Designing a minibinder against a YecA family protein

The starting design is an 88-residue minibinder with four helices, set against a largely helical face of its target, a YecA family protein.

Target sequence: MDDFEELSESQQRLDAMLTELGDDGMLLSELDGYLCGIAAGPELVAPETFLPLVWGGEDFDVPAVNQAELTSAVMARYEQINTELAEARYEPLYELDEEDGVIWEVWIAGFEAAIGLSFDAWEKLLQSHKESQAQEAAFGIMSLLAASDPAISDEDAKDPEMIKLQQDAPHLIPEIVGTLYRAHRLATPQTPIRSDAVGRNDPCPCGSGLKYKKCHGAS

Starting design: GKVEKRLKKKYRKKKESTEEFVKDIEEEIDLEDEEDLEEAKELLKEFFKGPPHKGDVQYYNYGLLDNEEFREMLKEFLEYLKEKLKRY

In silico complex, binder last:
């Protein structure tokens, strides 16, 4: 029985490169949670900021692994996660134990690392007096992080609500991160975009990467 | 296997971070000194960059508290963390 239900060939190659990093590298499921946390987080984080943690936060010095290939594979998964979150179809890559039980704790540990990169923004969200679905989802993440802690008290371990949270966690995660992504990446300001304010050769304000004349200015 | 090893390393870091935070507050912070209270907020912020324990979420509003409220919150939080350390 493999450690994952089913991986694409590119995901298998990524997993192999991560394994070659040794103890300092992220596991595949951990990387998936990390990239998801970056993608859905309350601020944008540039690749030059988030990539080093994938291999331990130091200079890359693993000769058996091609750094350019690893970086390309990580970025490809990151872009896939963004696309799938935007389309409400993201499925986390979860580790499985020997009995095919989901080890969601590895995934959430990666998400935690993403929080660390943007902690001021996450703290501001959690402390906001203005209630929002994003704040509720952020508390959901914090509850899952707490539920993953092996040092919970015996009283908490027996609490039916804690047991249910731990059992439900793999299914709750897609909904929670989808909510975060919509709030942080898909919410649109109430400022109208006027076609006469954008030059024909300027990038389209929709974020497509196309020139205005080839996107919203084509009609 | 490697999953268990990776998670164990992360949780050992949590224990060490918690021990260090409790020590730093108890040894370096005079709760009646307002500059020390600001230092305590910075130490707490660094501590919260790690994963929360179940009871931690209620303390995330520390930045909204006045000095008297913060002193009482910090005393309560330290006792909570000391009890948690016994379970590691």
């Amino acid at each position: 029985m493999d450690d994952f239900e089913e991986l694409s060939e590119s995901q298998q190659r990524l997993d192999a490169m991560l394994t070659e990093l040794g103890d300092d590298g992220m596991l595949l499921s951990e990387l998936d949670g990390y990239l998801c946390g970056i993608a859905a987080g309350p601020e944008l984080v540039a690749p030059e900021t988030f990539l080093p943690l994938v291999w331990g936060g130091e200079d890359f010095d693993v000769p058996a692994v091609n750094q350019a290939e690893l970086t390309s594979a990580v970025m490809a998964r990151y872009e896939q996660i963004n696309t799938e979150l935007a389309e409400a179809r993201y499925e986390p890559l979860y580790e499985l134990d020997e009995e095919d039980g989901v080890i969601w704790e590895v995934w959430i540990a990666g998400f935690e690392a993403a929080i660390g990169l943007s902690f001021d923004a996450w703290e501001k969200l959690l402390q906001s007096h203005k209630e929002s679905q994003a704040q509720e989802a952020a508390f959901g993440i914090m509850s899952l992080l707490a539920a993953s802690d092996p040092a919970i008290s015996d009283e908490d371990a027996k609490d039916p609500e804690m047991i249910k949270l731990q059992q439900d966690a793999p299914h709750l995660i897609p909904e929670i991160v989808g909510t975060l992504y919509r709030a942080h990446r898909l919410a649109t300001p109430q400022t109208p975009i006027r076609s006469d304010a954008v030059g024909r050769n300027d990038p389209c304000p929709c974020g497509s990467g196309l020139k205005y004349k080839k996107c919203h200015g084509a009609s | 296997g490697k999953v268990e090893k990776r998670l164990k390393k992360k949780y050992r870091k949590k224990k060490e971070s918690t021990e260090e935070f409790v020590k730093d507050i108890e040894e370096e912070i005079d709760l009646e000194d307002e500059e020390d209270l600001e230092e305590a907020k910075e130490l707490l912020k660094e501590f919260f960059k790690g994963p929360p324990h179940k009871g931690d979420v209620q303390y995330y509003n520390y930045g909204l508290l006045d000095n008297e409220e913060f002193r009482e919150m910090l005393k309560e939080f330290l006792e909570y963390l000391k009890e948690k350390l016994k379970r590691y």

The binder's first helix lies along an acidic stretch, where its Lys5, Arg6, Lys9 and Lys10 form salt bridges with the target's Asp23, Glu30, Asp24 and Glu112, respectively. The second and third helices and the loop between them cover a more hydrophobic area around target Phe119, Leu126 and Met142. The fourth helix ends beside the target loop carrying Asp149 and Ala151.

All structures and binding outcomes described here are computed predictions, not laboratory measurements. Each design is compared with the parent sequence, meaning the best one so far, and every change is to the binder.

1. What happens when R6L and K14H replace two basic residues in the first helix? The pair is predicted to be tolerated, with no clear gain. Binder Arg6 pairs with target Glu30 and hydrogen bonds to the target backbone at Asp23 and Gly25. Leucine gives up those bonds but stays against target Leu27 and Glu30 and reaches Val106. Binder position 14 only grazes target Asp149 before and after. The new hydrophobic contact may offset the polar losses, although the binder also shifts and loses backbone hydrogen bonds at target Ser148 and Ala151. The starting design remains the parent sequence.

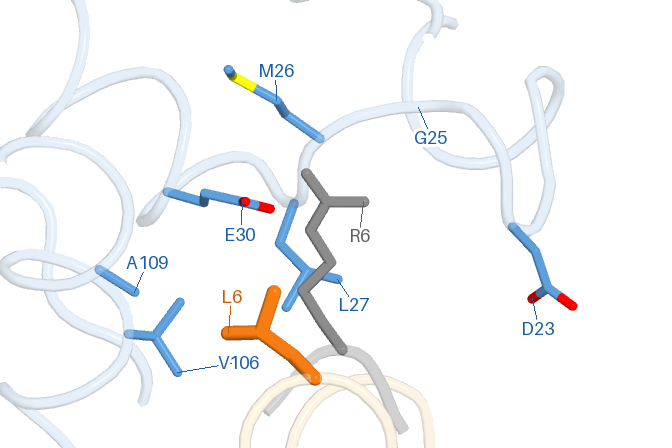
R6L near target Asp23, Gly25, Leu27, Glu30 and Val106, with the old side chain in gray, the new one in orange and target residues in blue. Throughout, dashed lines are the polar contacts of just the one model drawn; only those that persist from model to model count as bonds in the text.

2. How does the design fare with P51N, K54G and G55F in the loop between the second and third helices? These changes are expected to enhance affinity greatly. The contacts do not explain so large a gain: binder Asn51 brushes target Glu112 as proline did, Gly54 loses the lysine's salt bridge to target Asp156, and the new phenylalanine has no consistent partner. Elsewhere, binder Lys10 switches from target Glu112 to Glu30. Removing a proline and moving a glycine may let the loop take a more suitable shape, but no single change can be credited. All three pass into the new parent sequence.

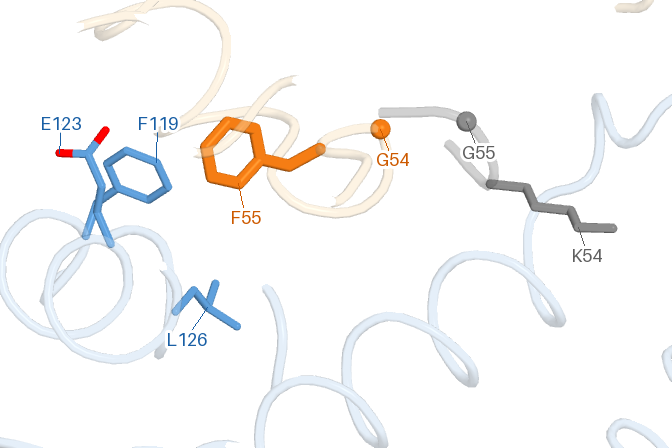
K54G and G55F with target Phe119, Glu123 and Leu126, the old binder overlaid on the new pose.

3. What comes of G54L in that loop, together with Q58K in the third helix? The modelled interface improves. Binder Leu54 only skims target Asp149, and binder position 58 has no lasting target contact in either form. Their neighbors do gain: binder His53 hydrogen bonds to target Glu112, and binder Phe55 now lies against target Glu123 and Met142 as well as Phe119 and Leu126. Replacing a flexible glycine plausibly steadies the loop, though a contribution from Q58K cannot be excluded. Both changes are carried forward.

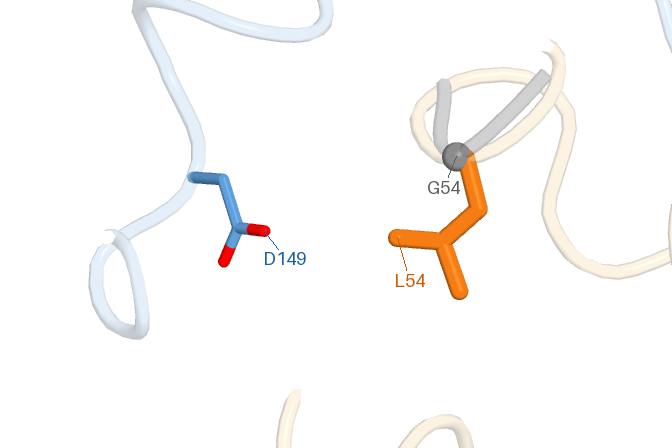
G54L beside target Asp149.

4. How does the interface respond to K49Y in the second helix and F55H in the loop? It deteriorates sharply in the model. Binder Tyr49 keeps the lysine's contact with target Phe119 and adds a hydrogen bond to Asp120. Binder His55 still touches target Phe119 and hydrogen bonds to Glu123, but no longer reaches Leu126 or Met142. The salt bridge from binder Lys45 to target Glu123 also goes. A smaller, more polar ring probably suits this hydrophobic patch less well, and neither change is kept.

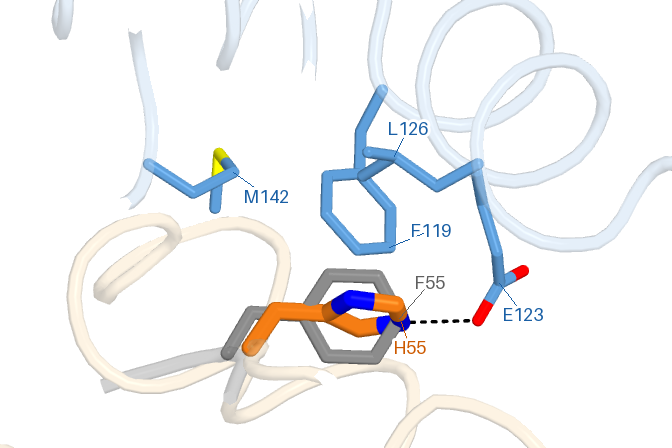
F55H among target Phe119, Glu123, Leu126 and Met142.

5. What if K49E and K84E reverse charges in the second and fourth helices? The reversals are expected to reduce affinity. Binder Glu49 still rests on target Phe119 but brings a negative charge close to Asp120. Binder Glu84 faces target Asp149 with a like charge where lysine made a salt bridge, and the hydrogen bond to the backbone of target Ala151 disappears. Repulsion at either or both sites is the likely cause, and the parent sequence keeps its lysines.

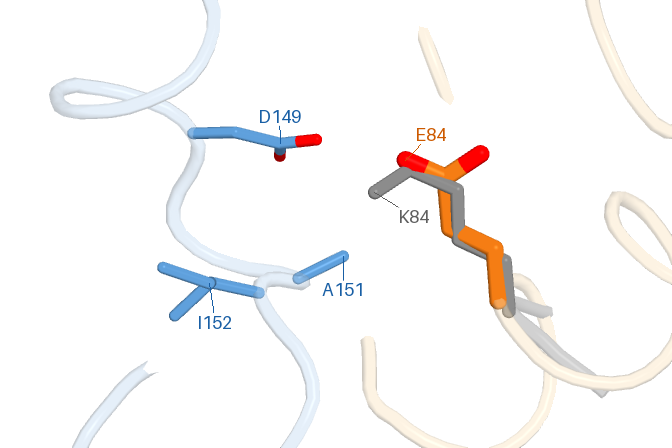
K84E next to target Asp149, Ala151 and Ile152.

6. Does it matter if Y60N and N61F move an aromatic ring one place along the third helix? The move is predicted to be damaging. Binder Asn60 retains the backbone hydrogen bond to target Gln127 but loses the tyrosine's packing against Leu126 and Phe139. Binder Phe61 hardly meets target Gln127, just like the asparagine before it, and binder Phe55 loses touch with target Met142. The ring appears more useful at position 60, where it covers hydrophobic surface. The design is set aside.

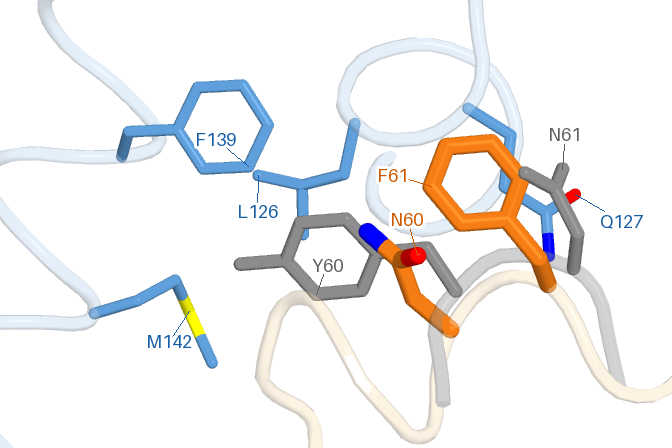
Y60N and N61F with target Leu126, Gln127, Phe139 and Met142.

7. What is the effect of K49R and F55H, with Y88E at the binder's C-terminus? The combination is expected to hurt. Binder Arg49 gains a salt bridge to target Asp120, but histidine at 55 again gives up target Leu126 and Met142 while bonding to Glu123. Binder Glu88 touches target Ala151 as tyrosine did, yet adds negative charge near Asp149. Lost packing and repulsion may together outweigh the new bonds, and the parent sequence stands.

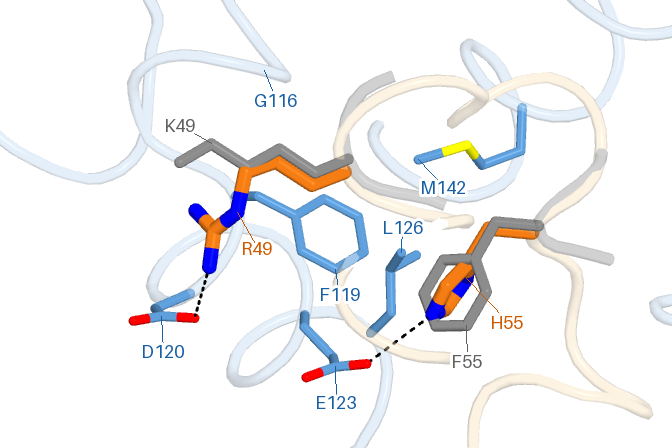
F55H and K49R with target Phe119, Asp120, Glu123, Leu126 and Met142.

8. How do the aromatic changes K10F, K49Y and F55Y work together? Predicted affinity falls. In the first helix, binder Phe10 stays against target Glu30 and Ala109 but cannot form the lysine's salt bridge. Binder Tyr49 hydrogen bonds to target Asp120, while binder Tyr55 keeps the phenylalanine's contacts and bonds to target Gln127. Nearby, however, binder Tyr60 comes away from target Leu126 and Phe139. The added hydroxyl at 55 may disturb neighboring packing, though the three effects cannot be separated. None of the changes is retained.

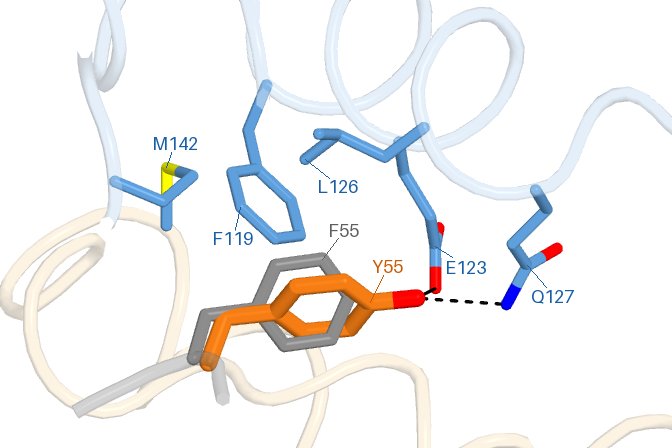
F55Y among target Phe119, Glu123, Leu126, Gln127 and Met142.

9. What follows from G1L at the N-terminus and N61Y in the third helix? Affinity is expected to stay about the same. Binder Leu1 makes glancing contact with target Asp2, where glycine had no regular partner. Binder Tyr61 reaches further than asparagine, lying against target Gln127 and His129 and hydrogen bonding to the Gln127 backbone. These extra contacts seem to add little, perhaps because they are peripheral, and the parent sequence is unchanged.

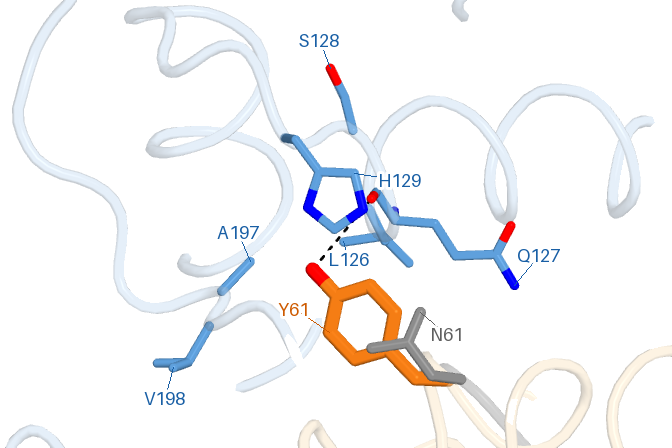
N61Y near target Gln127, Ser128 and His129, with the old binder superimposed on the new pose.

10. What happens when K10Y and K84N put neutral polar residues in the first and fourth helices? The modelled interface deteriorates. Binder Tyr10 keeps contact with target Ala109 and trades the salt bridge with Glu30 for a hydrogen bond to Glu112. The short, uncharged Asn84 of the binder scarcely reaches target Asp149 and Ala151, both of which lysine engaged. Binder Phe55 also slips off target Met142. Weaker charge complementarity is a reasonable explanation, and both changes are dropped.

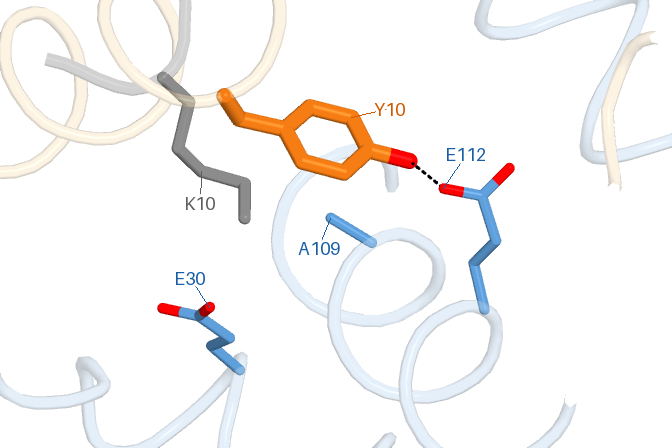
K10Y with target Glu30, Ala109 and Glu112.

11. Where do K2R, K10I and K84R leave the design? The set is predicted to be tolerated, about level with the parent sequence. In the first helix, binder Arg2 keeps the lysine's contacts with target Thr19 and Leu27 and adds a salt bridge to Asp15. Binder Ile10 loses the bridge to target Glu30 and makes little contact, while binder Arg84 preserves the pairing with target Asp149. A charge at position 10 thus looks dispensable here, possibly because Arg2 compensates. The changes are not adopted.

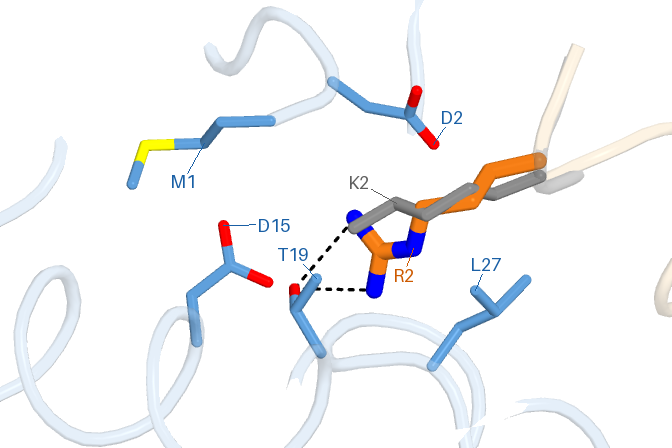
K2R near target Asp2, Asp15, Thr19 and Leu27.

12. How does the first helix take K2Y, R6T and K10H? These changes are expected to reduce affinity. Binder Tyr2 touches target Thr19 and Leu27 without the lysine's hydrogen bond. Binder Thr6 retains only target Leu27, giving up the arginine's bonds to Asp23, Gly25 and Glu30, and binder His10 offers target Glu30 a hydrogen bond in place of a salt bridge. Binder Lys9 also loses its bridge to target Asp24. Removing so much positive charge probably leaves the helix poorly matched to this acidic surface, and the parent sequence is retained.

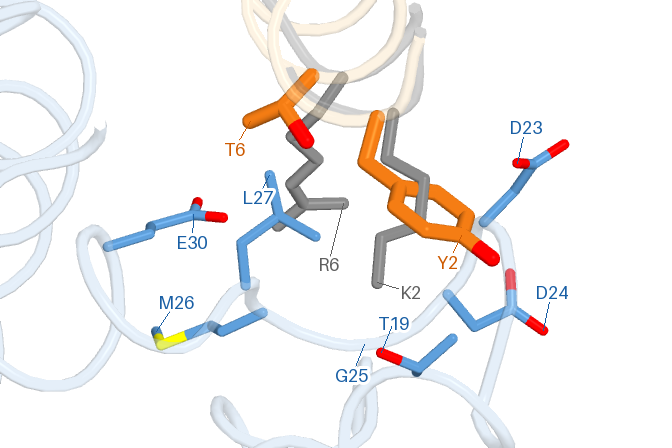
R6T and K2Y with target Thr19, Asp23, Gly25, Leu27 and Glu30.

13. What do P52R and F55Y do in the central loop? They are predicted to be severely damaging. Binder Arg52 extends the proline's contacts with target Glu112 and Ile115 to Gly116 and Phe119, and bonds to the target backbone at Glu112 and Pro205. Binder Tyr55 adds hydrogen bonds to target Glu123 and Gln127. Yet binder Phe48 leaves target Phe119, binder His53 loses its backbone bond to target Glu112, and binder Lys45 loses its bridge to target Glu123. The new side chains may gain their contacts by displacing the loop and second helix. Neither is kept.

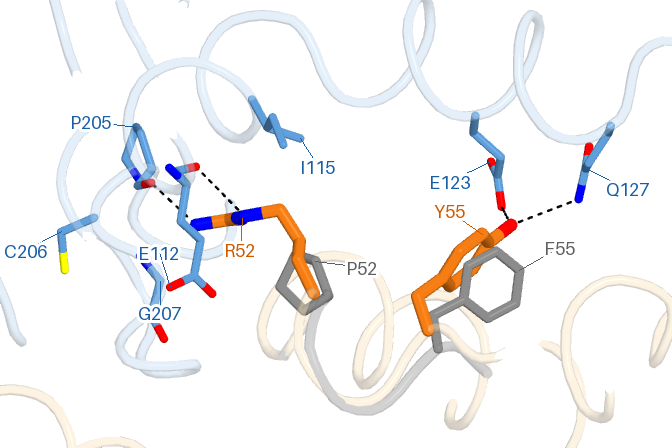
P52R and F55Y with target Glu112, Ile115, Glu123, Gln127 and Pro205, the old binder overlaid on the new pose.

14. What results from V3F in the first helix, combined with N51G and H53N in the loop? A large loss of affinity is predicted. Binder Phe3 keeps target Ile103 and gains Val106, but lacks the valine's contacts with Leu27 and Glu95. Binder Gly51, like asparagine, only brushes target Glu112. Binder Asn53 hydrogen bonds to target Asp149 but loses the histidine's bonds to Glu112 and its packing on Leu145. A looser, less anchored loop could account for this, as could the extra bulk at position 3. The parent sequence stays in place.

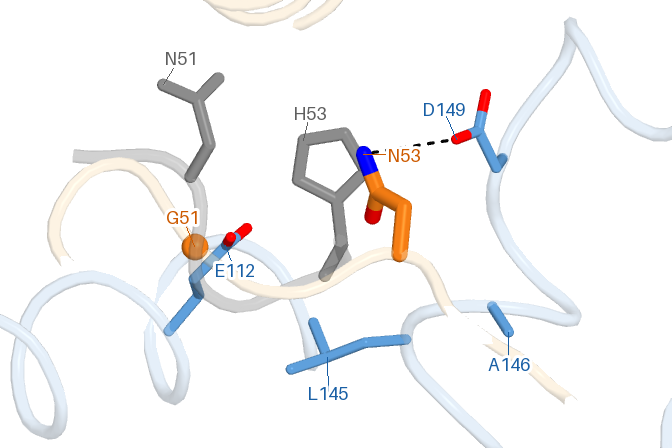
H53N and N51G with target Glu112, Leu145, Ala146 and Asp149.

15. How do the adjacent changes R6V and L7W fare in the first helix? They are expected to hurt. Binder Val6 touches target Leu27 but cannot supply the arginine's salt bridge or hydrogen bonds. Binder Trp7 leans on target Glu105, whereas leucine met Val106, and binder Lys5 loses its bridge to target Asp23. Since losing Arg6 is tolerated in design 1, the lost bonds may not be the whole story: there leucine reaches target Val106, while here neither position does. These changes are left out.

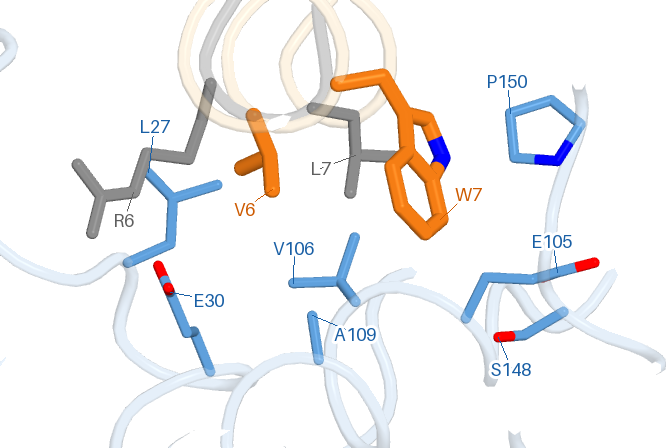
R6V and L7W with target Leu27, Glu30, Glu105 and Val106.

The best overall is design 3, which carries P51N, K54L, G55F and Q58K relative to the start. Its interface is modelled with confidence, and its predicted affinity is far better than that of the starting design.

Final sequence: GKVEKRLKKKYRKKKESTEEFVKDIEEEIDLEDEEDLEEAKELLKEFFKGNPHLFDVKYYNYGLLDNEEFREMLKEFLEYLKEKLKRY

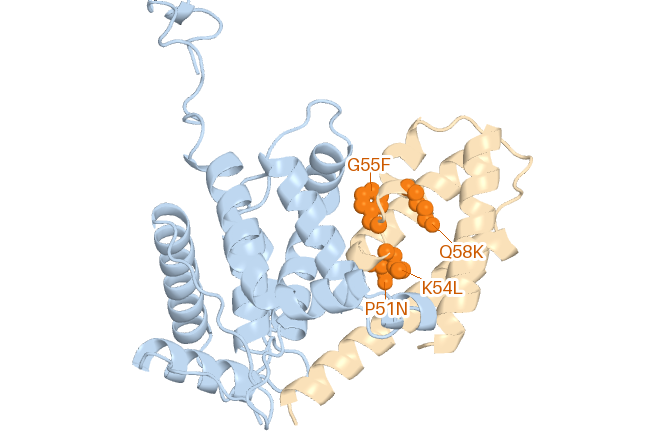
The whole final complex, with the target in pale blue, the binder in pale orange and side chains that differ from the start as orange spheres.

What does this target want from a binder? The predictions favor aromatic packing at the center, with binder Phe48, Phe55 and Tyr60 covering the target patch formed by Phe119, Leu126, Phe139 and Met142. Beside them, binder Pro52 and His53 hold the loop against target Glu112, Ile115 and Leu145. Every design with histidine or tyrosine at 55, or a replacement at 49, 52, 53 or 60, fares worse, although each also carries other changes.

Around that center, the predictions favor long, positively charged side chains: binder Lys5, Arg6 and Lys9 toward target Asp23, Asp24 and Glu30, binder Lys45 toward target Asp120 and Glu123, and lysine or arginine at 84 toward target Asp149. Binder positions 6 and 10 can accept leucine and isoleucine, respectively, in some combinations. The predictions argue against acidic residues at binder positions 49, 84 and 88, against stripping several charges from the first helix, and against trading the central packing for extra hydrogen bonds.